# Fitting a minibinder to a Nudix phosphohydrolase

How does a small protein cover an oily patch edged with charges? This site on an actinomycete MutT/Nudix phosphohydrolase mixes leucines with glutamates and an arginine, so a binder must bury nonpolar surface without stranding charged groups. All structures and binding changes here come from computation, not experiment.

Target sequence: MTSPDFVIDLRKKIGHAPLWLPGVGAVVLDGEGRVLLGQRSDNAQWAIITGMLEPGEEPAAGVAREVLEETGVIVQVERLVATNVVGPVTFPNGDVCSFLNQSFRCRYLSGEARVNDDESLQVRWFTLEELPKLNEAHLRAIALAQEPKGAAWFIGQPEPVM

Starting minibinder: SDDLLGEVKEYFRENGMEDASPAEKVLSLIDFFKEKERKDPAFAAENSEQSAALINYYFKKKNQ

Computed backbone of the complex, before any changes:
Amino acid sequence: MTSPDFVIDLRKKIGHAPLWLPGVGAVVLDGEGRVLLGQRSDNAQWAIITGMLEPGEEPAAGVAREVLEETGVIVQVERLVATNVVGPVTFPNGDVCSFLNQSFRCRYLSGEARVNDDESLQVRWFTLEELPKLNEAHLRAIALAQEPKGAAWFIGQPEPVM
Amino acid sequence: SDDLLGEVKEYFRENGMEDASPAEKVLSLIDFFKEKERKDPAFAAENSEQSAALINYYFKKKNQ
């Protein structure tokens, strides 16, 4: 996977040390009970469309950009459905990253879904009853995104300290 | 297997979820399977196909 330029520059200074990055995910819905998924190039697992914000980029703009870049699909970002932490992940090259992730419900507007960069092996629409194996966070984001309105989900705090 | 389906139906009954939406049931199932794995770490390895099938089943539509 190709790292963004700002990450490449940081790695020149910090090596493989743990890094926090701003992640985004898109639950792209076509309004006919289907969700857009990509098969990741790095591990061949199916996933919602994910990516990273550039410095200064707002989450809704960044998630729409990532969907367009990876799949050729143009979306309307409708609401934040979840926030969660991903990682720490140790990549094969030794890099350690954690992500503060925000997942969004996104409505399909136009474009033919396809592999549009090197992030995915395949890009396909799936009906909800025929979803491939997905990690828990993505499955949760898809379920949350079925509601067009609502508060974002997050993991609750531990028992309050009194 | 049929045992896991039965446990899931009882879980929904005990938690007043029988008439919940498909999405609400799936969200609750995610938590149910996480708790089973916490109590018995072998659960995920032994039941991963059945758990995934149940998730897809409850996504399918209006549950009976």

The binder's second helix lies against a target helix carrying E136, L139, R140 and A143, while its third reaches the loop from L128 to K133. Residues numbered above 100 are always the target's, and the others are the binder's. Each step is compared with the best design so far.

## Step 1: A23G

Q: Binder A23 rests against the target's Q146. What happens with glycine?

A: The change is predicted to impair binding, and no reliable pose emerges. Glycine removes the methyl group and may loosen the helix.

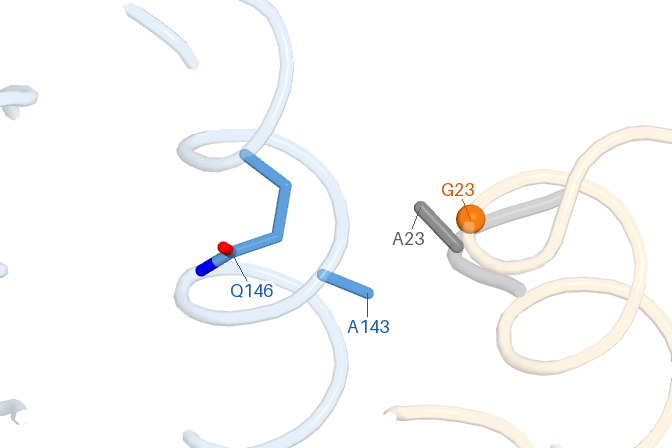
A23G near A143 and Q146, with the old side chain gray, the new one orange and target residues blue. Dashes in these pictures mark polar contacts in a single prediction; the text goes by what most predictions agree on, which may be fewer bonds.

## Step 2: N56D

Q: N56 touches E129 and hydrogen-bonds to the backbone of L131. How does aspartate compare?

A: Predicted affinity falls sharply, leaving the placement uncertain. Aspartate cannot donate a side-chain hydrogen bond, and E129 probably repels it.

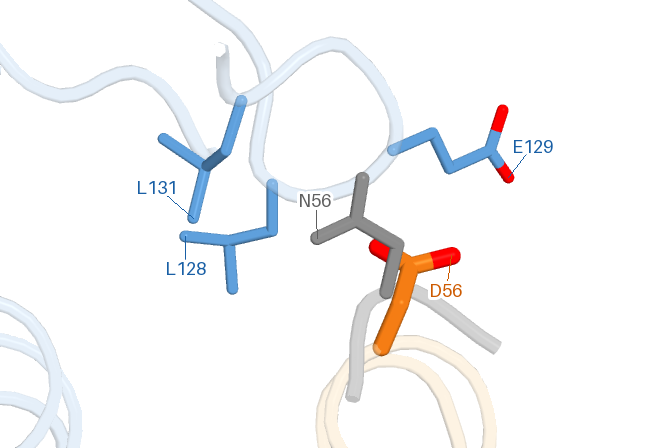
N56D with target L128, E129 and L131.

## Step 3: I30E

Q: I30 packs against E136, L139 and R140. What does glutamate do here?

A: This is a much poorer predicted binder, with no dependable pose. Burying a charge against L139, near E136, likely outweighs any attraction to R140.

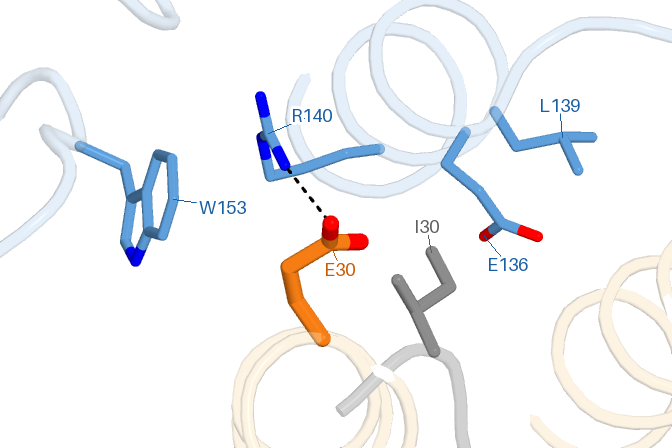
I30E among target E136, L139, R140 and W153.

## Step 4: D31N and I55L

Q: D31 forms a salt bridge with R140, and I55 contacts L139. What follows from changing both?

A: The pair is expected to hurt badly, and the complex becomes uncertain. Asparagine gives up the charge and leucine branches differently, so either could be responsible.

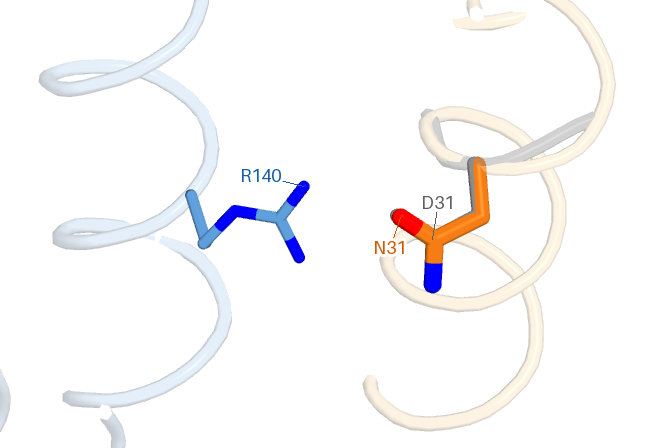
D31N beside target R140, overlaid on the earlier design's pose.

## Step 5: V26F and I30E

Q: V26 sits against A143, and I30 against E136, L139 and R140. How do phenylalanine and glutamate fare together?

A: Predicted affinity drops steeply, without a trustworthy pose. I30E does that alone, so this step says little about V26F.

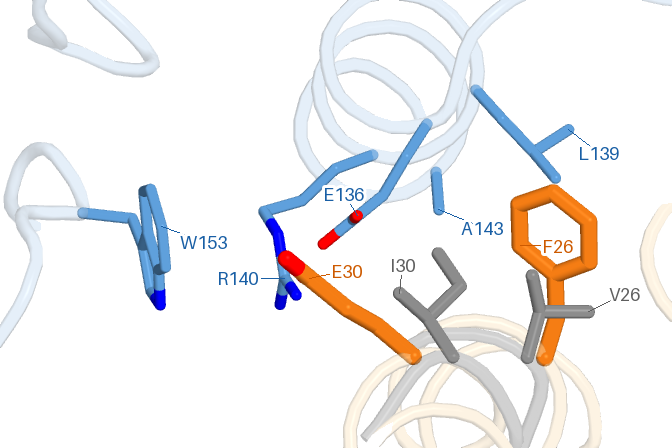
V26F and I30E overlaid on the earlier pose, near E136, L139, R140, A143 and W153.

## Step 6: I30Y

Q: What if tyrosine takes I30's place against E136, L139 and R140?

A: The change is predicted to impair binding severely. No clear pose results, perhaps because the ring is too bulky for this space between helices.

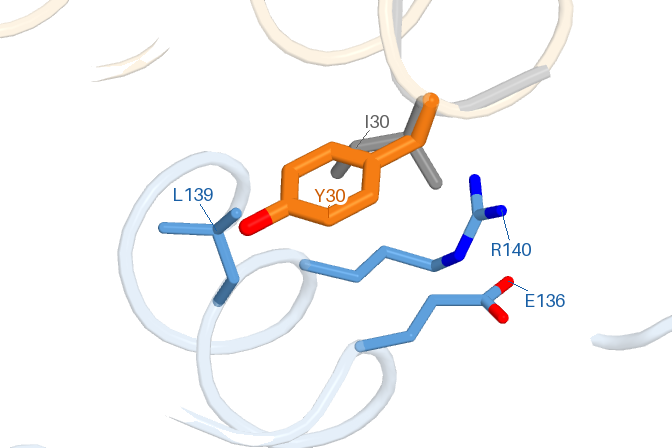
I30Y overlaid on the earlier pose, with E136, L139 and R140.

## Step 7: K60Y

Q: K60 lies against E129. How does tyrosine do instead?

A: The variant is a far poorer predicted binder and cannot be placed reliably. A rigid, neutral ring may suit this acidic loop less than a flexible, positive chain.

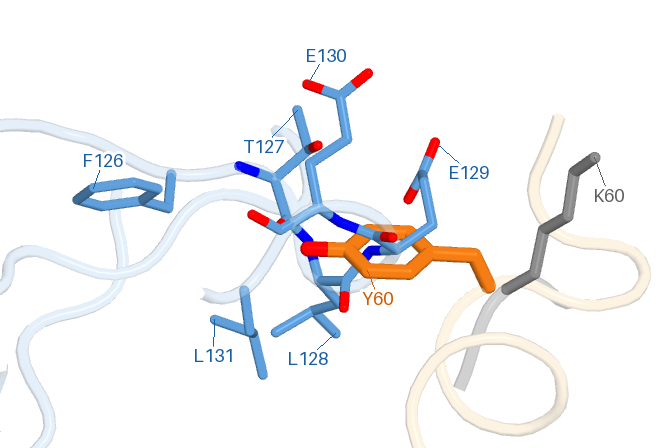
K60Y overlaid on the earlier pose, beside target residues F126 through L131.

## Step 8: I30W

Q: How does tryptophan fare where I30 meets E136, L139 and R140?

A: Predicted affinity falls a long way, with no settled pose. As with tyrosine, crowding is the likely cause.

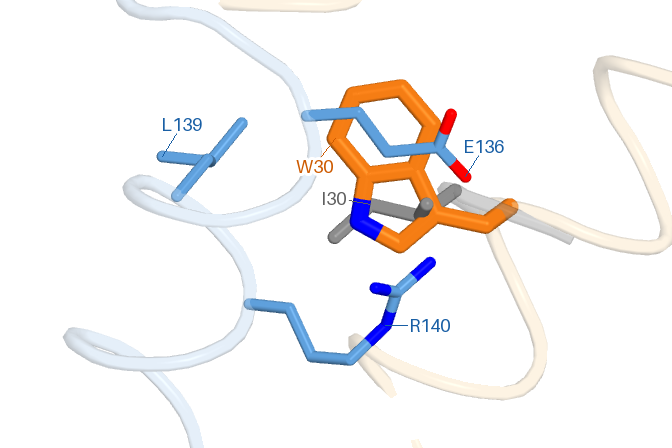
I30W with target E136, L139 and R140.

## Step 9: S21G and K60M

Q: S21, in a binder loop, only grazes E147, while K60 contacts E129. What do glycine and methionine do?

A: Together they are expected to hurt, and the pose is doubtful. Losing the charge near E129 could explain this, but so could a floppier loop.

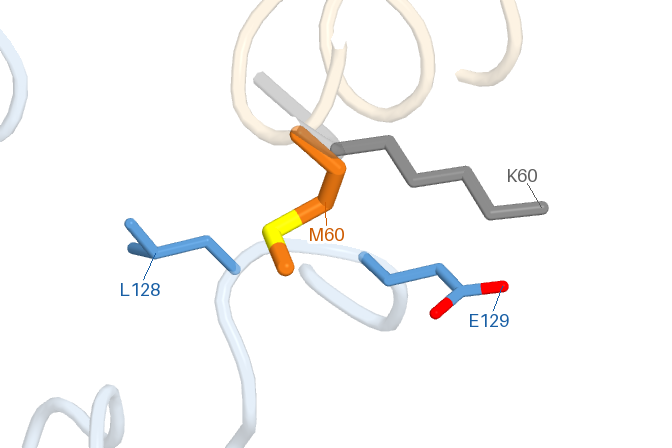
K60M near target L128 and E129.

## Step 10: K60R

Q: What about arginine in place of K60, against E129?

A: Predicted affinity is essentially unchanged. R60 keeps the contact, suggesting that either long, positive side chain serves. The starting sequence remains the best design so far.

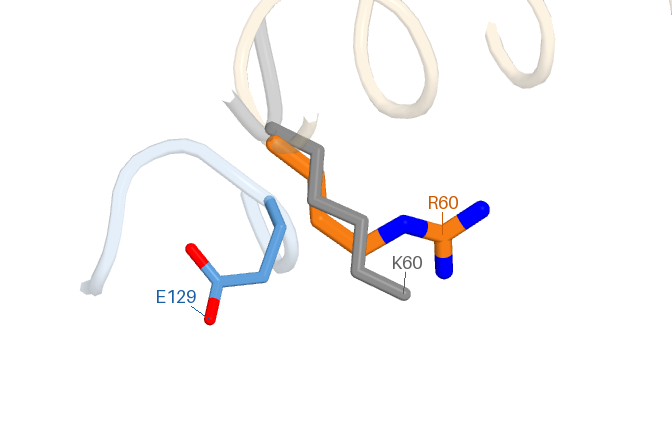
K60R beside target E129.

## Step 11: F59V

Q: F59 nestles among L128, L131, L139, I142 and A143. What is the effect of valine?

A: It is predicted to impair binding greatly, and no convincing pose remains. Valine is probably too short to fill this hydrophobic hollow.

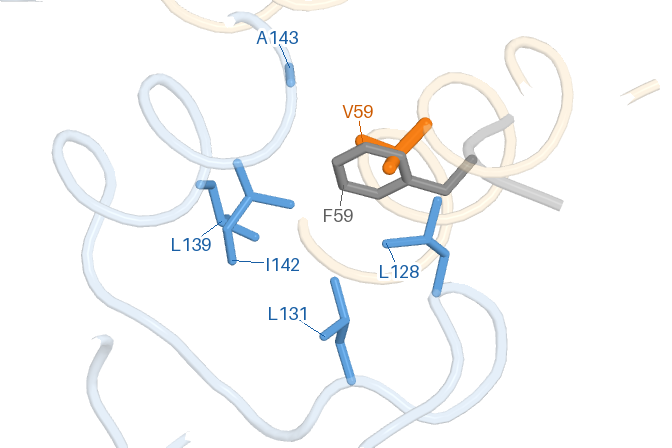
F59V among target L128, L131, L139, I142 and A143.

## Step 12: V26F

Q: V26 contacts A143. What does phenylalanine do on its own?

A: It yields a much poorer predicted binder of uncertain placement. The helices likely approach too closely at A143 to admit a ring.

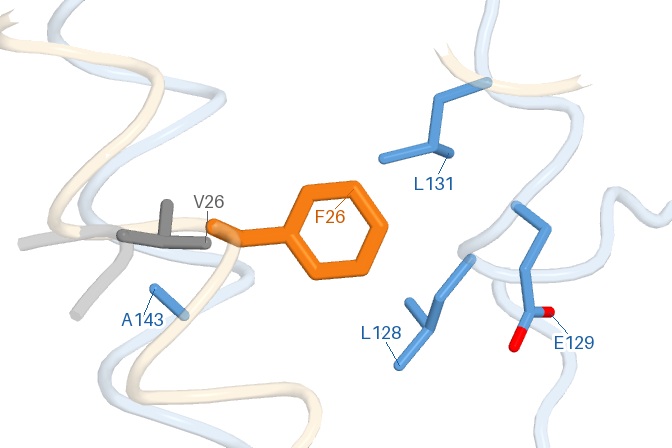
V26F with target L128, E129, L131 and A143.

## Step 13: I30L and N56R

Q: I30 touches E136, L139 and R140, while N56 touches E129 and hydrogen-bonds to L131's backbone. How do leucine and arginine compare?

A: The pair is predicted to improve binding, and this becomes the best design so far. L30 keeps L139 and R140 but leaves E136. R56 retains the E129 contact and the hydrogen bond, and also reaches E130. Binder K34 stops packing against E136 and, in this model, sits clear of the like-charged R140. Arginine plausibly suits the glutamates, and leucine preserves nonpolar packing, but neither can be credited alone.

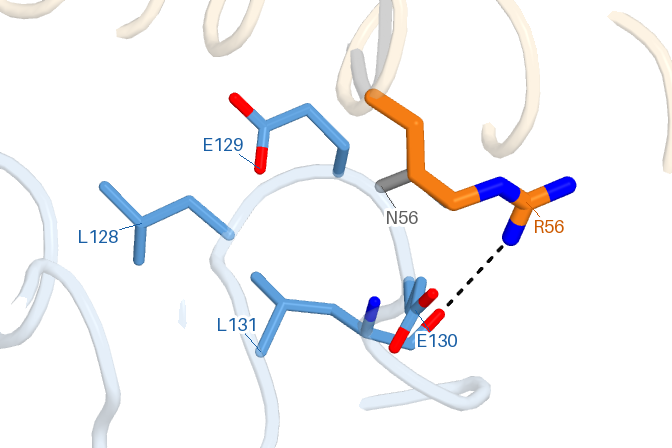
N56R beside target L128, E129, E130 and L131.

## Step 14: A52L

Q: With L30 and R56 in place, A52 has no consistent contact with the target. What does leucine change?

A: Predicted affinity rises, and the change is kept. L52 reaches P132, probably burying proline surface that alanine leaves exposed.

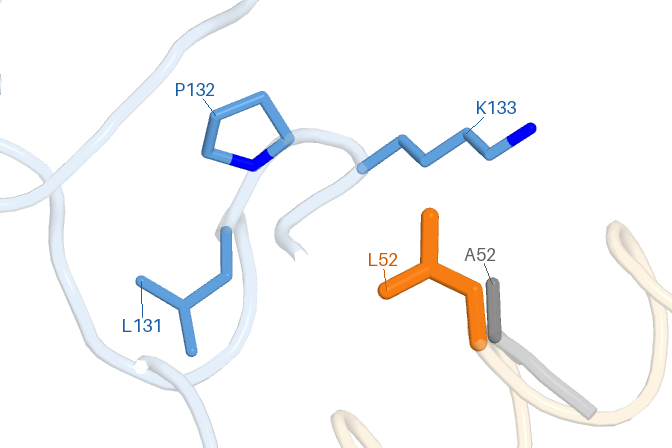
A52L near target L131, P132 and K133.

## Step 15: L52F

Q: L52 now rests on P132. How does phenylalanine compare?

A: It is expected to hurt, so leucine stays. Yet F52 touches L131, P132, K133 and L139, and R56 gains a hydrogen bond to E129's backbone. These contacts do not explain the result.

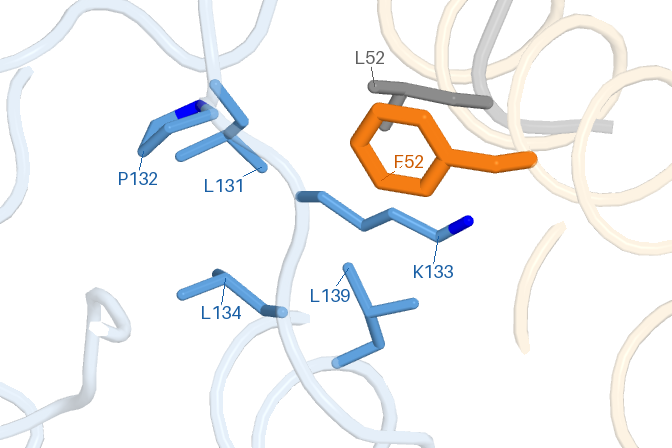
L52F with target L131, P132, K133, L134 and L139.

## Step 16: A23F and L52Q

Q: A23 contacts Q146, and L52 contacts P132. What comes of phenylalanine and glutamine there?

A: Predicted affinity falls markedly, and neither is kept. F23 adds L128 alongside Q146, Q52 trades P132 for K133 and a hydrogen bond to L134's backbone, and L30 picks up E136. Crowding at 23 or lost proline packing could be the cost, but their effects cannot be separated.

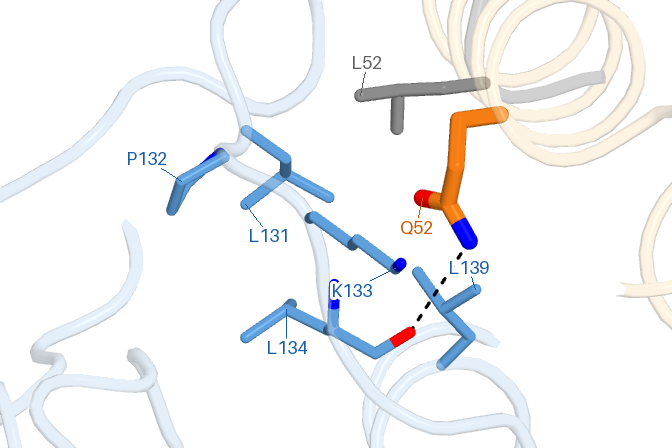
L52Q with target L131, P132, K133, L134 and L139.

## Step 17: F59Y

Q: In the best design so far, F59 packs against L128, L131 and A143. What does an added hydroxyl do?

A: The tyrosine variant is a better predicted binder and is carried forward. Y59 stays against both leucines but loses A143. The ring presumably still supplies the bulk that valine lacks, though no new contact accounts for the gain.

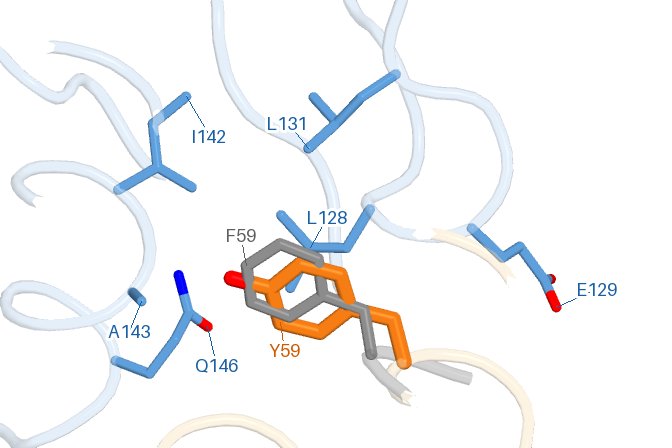
F59Y among target L128, E129, L131, I142, A143 and Q146.

## Step 18: K62G

Q: K62, in the binder's tail, makes no lasting target contact. What does glycine do?

A: Predicted affinity holds about level, and lysine is retained. G62 also stays off the target, which likely explains the indifference.

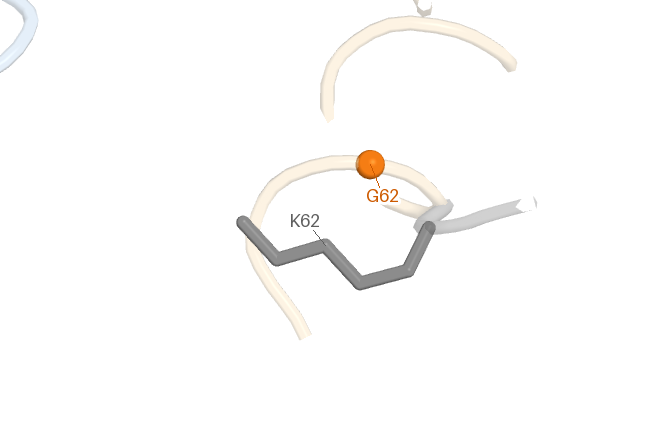
K62G, with no target residue close enough to be drawn.

## What this target wants

The best design overall carries I30L, A52L, N56R and F59Y. It is a far better predicted binder than the start, with a confidently modelled interface.

Final sequence: SDDLLGEVKEYFRENGMEDASPAEKVLSLLDFFKEKERKDPAFAAENSEQSLALIRYYYKKKNQ

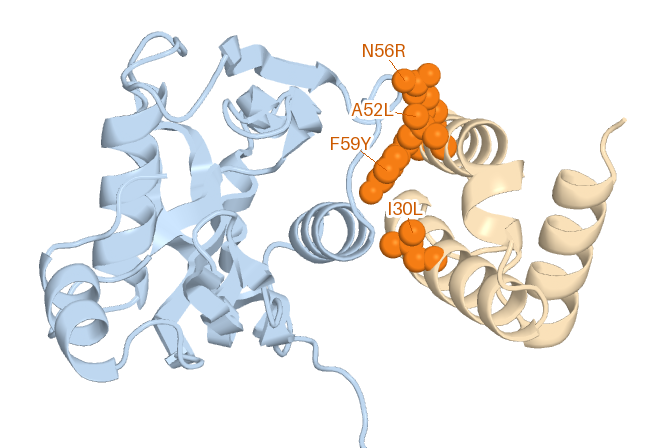
The final complex, with the target pale blue, the binder pale orange and changed side chains as orange spheres.

Along the target helix, the predictions favor compact nonpolar side chains: binder A23 at Q146, V26 at A143, and L30 against L139 and R140. L27 and I55 complete that surface, and D31 pairs with R140, though none of these is tested alone. Binder K34 ends up near R140 again, a possible repulsion.

Along the target loop, they favor leucine at 52 against P132 and K133, and an aromatic ring at 59, preferably tyrosine, against L128 and L131. Near E129 and E130, they favor lysine or arginine at 60 and, in combination with L30, an arginine at 56 that hydrogen-bonds to L131's backbone.

They argue against glycine at 23, acids at 30 or 56, rings at 26, 30, 52 or 60, and shrinking 59 to valine. Touching more of this target does not by itself raise predicted affinity.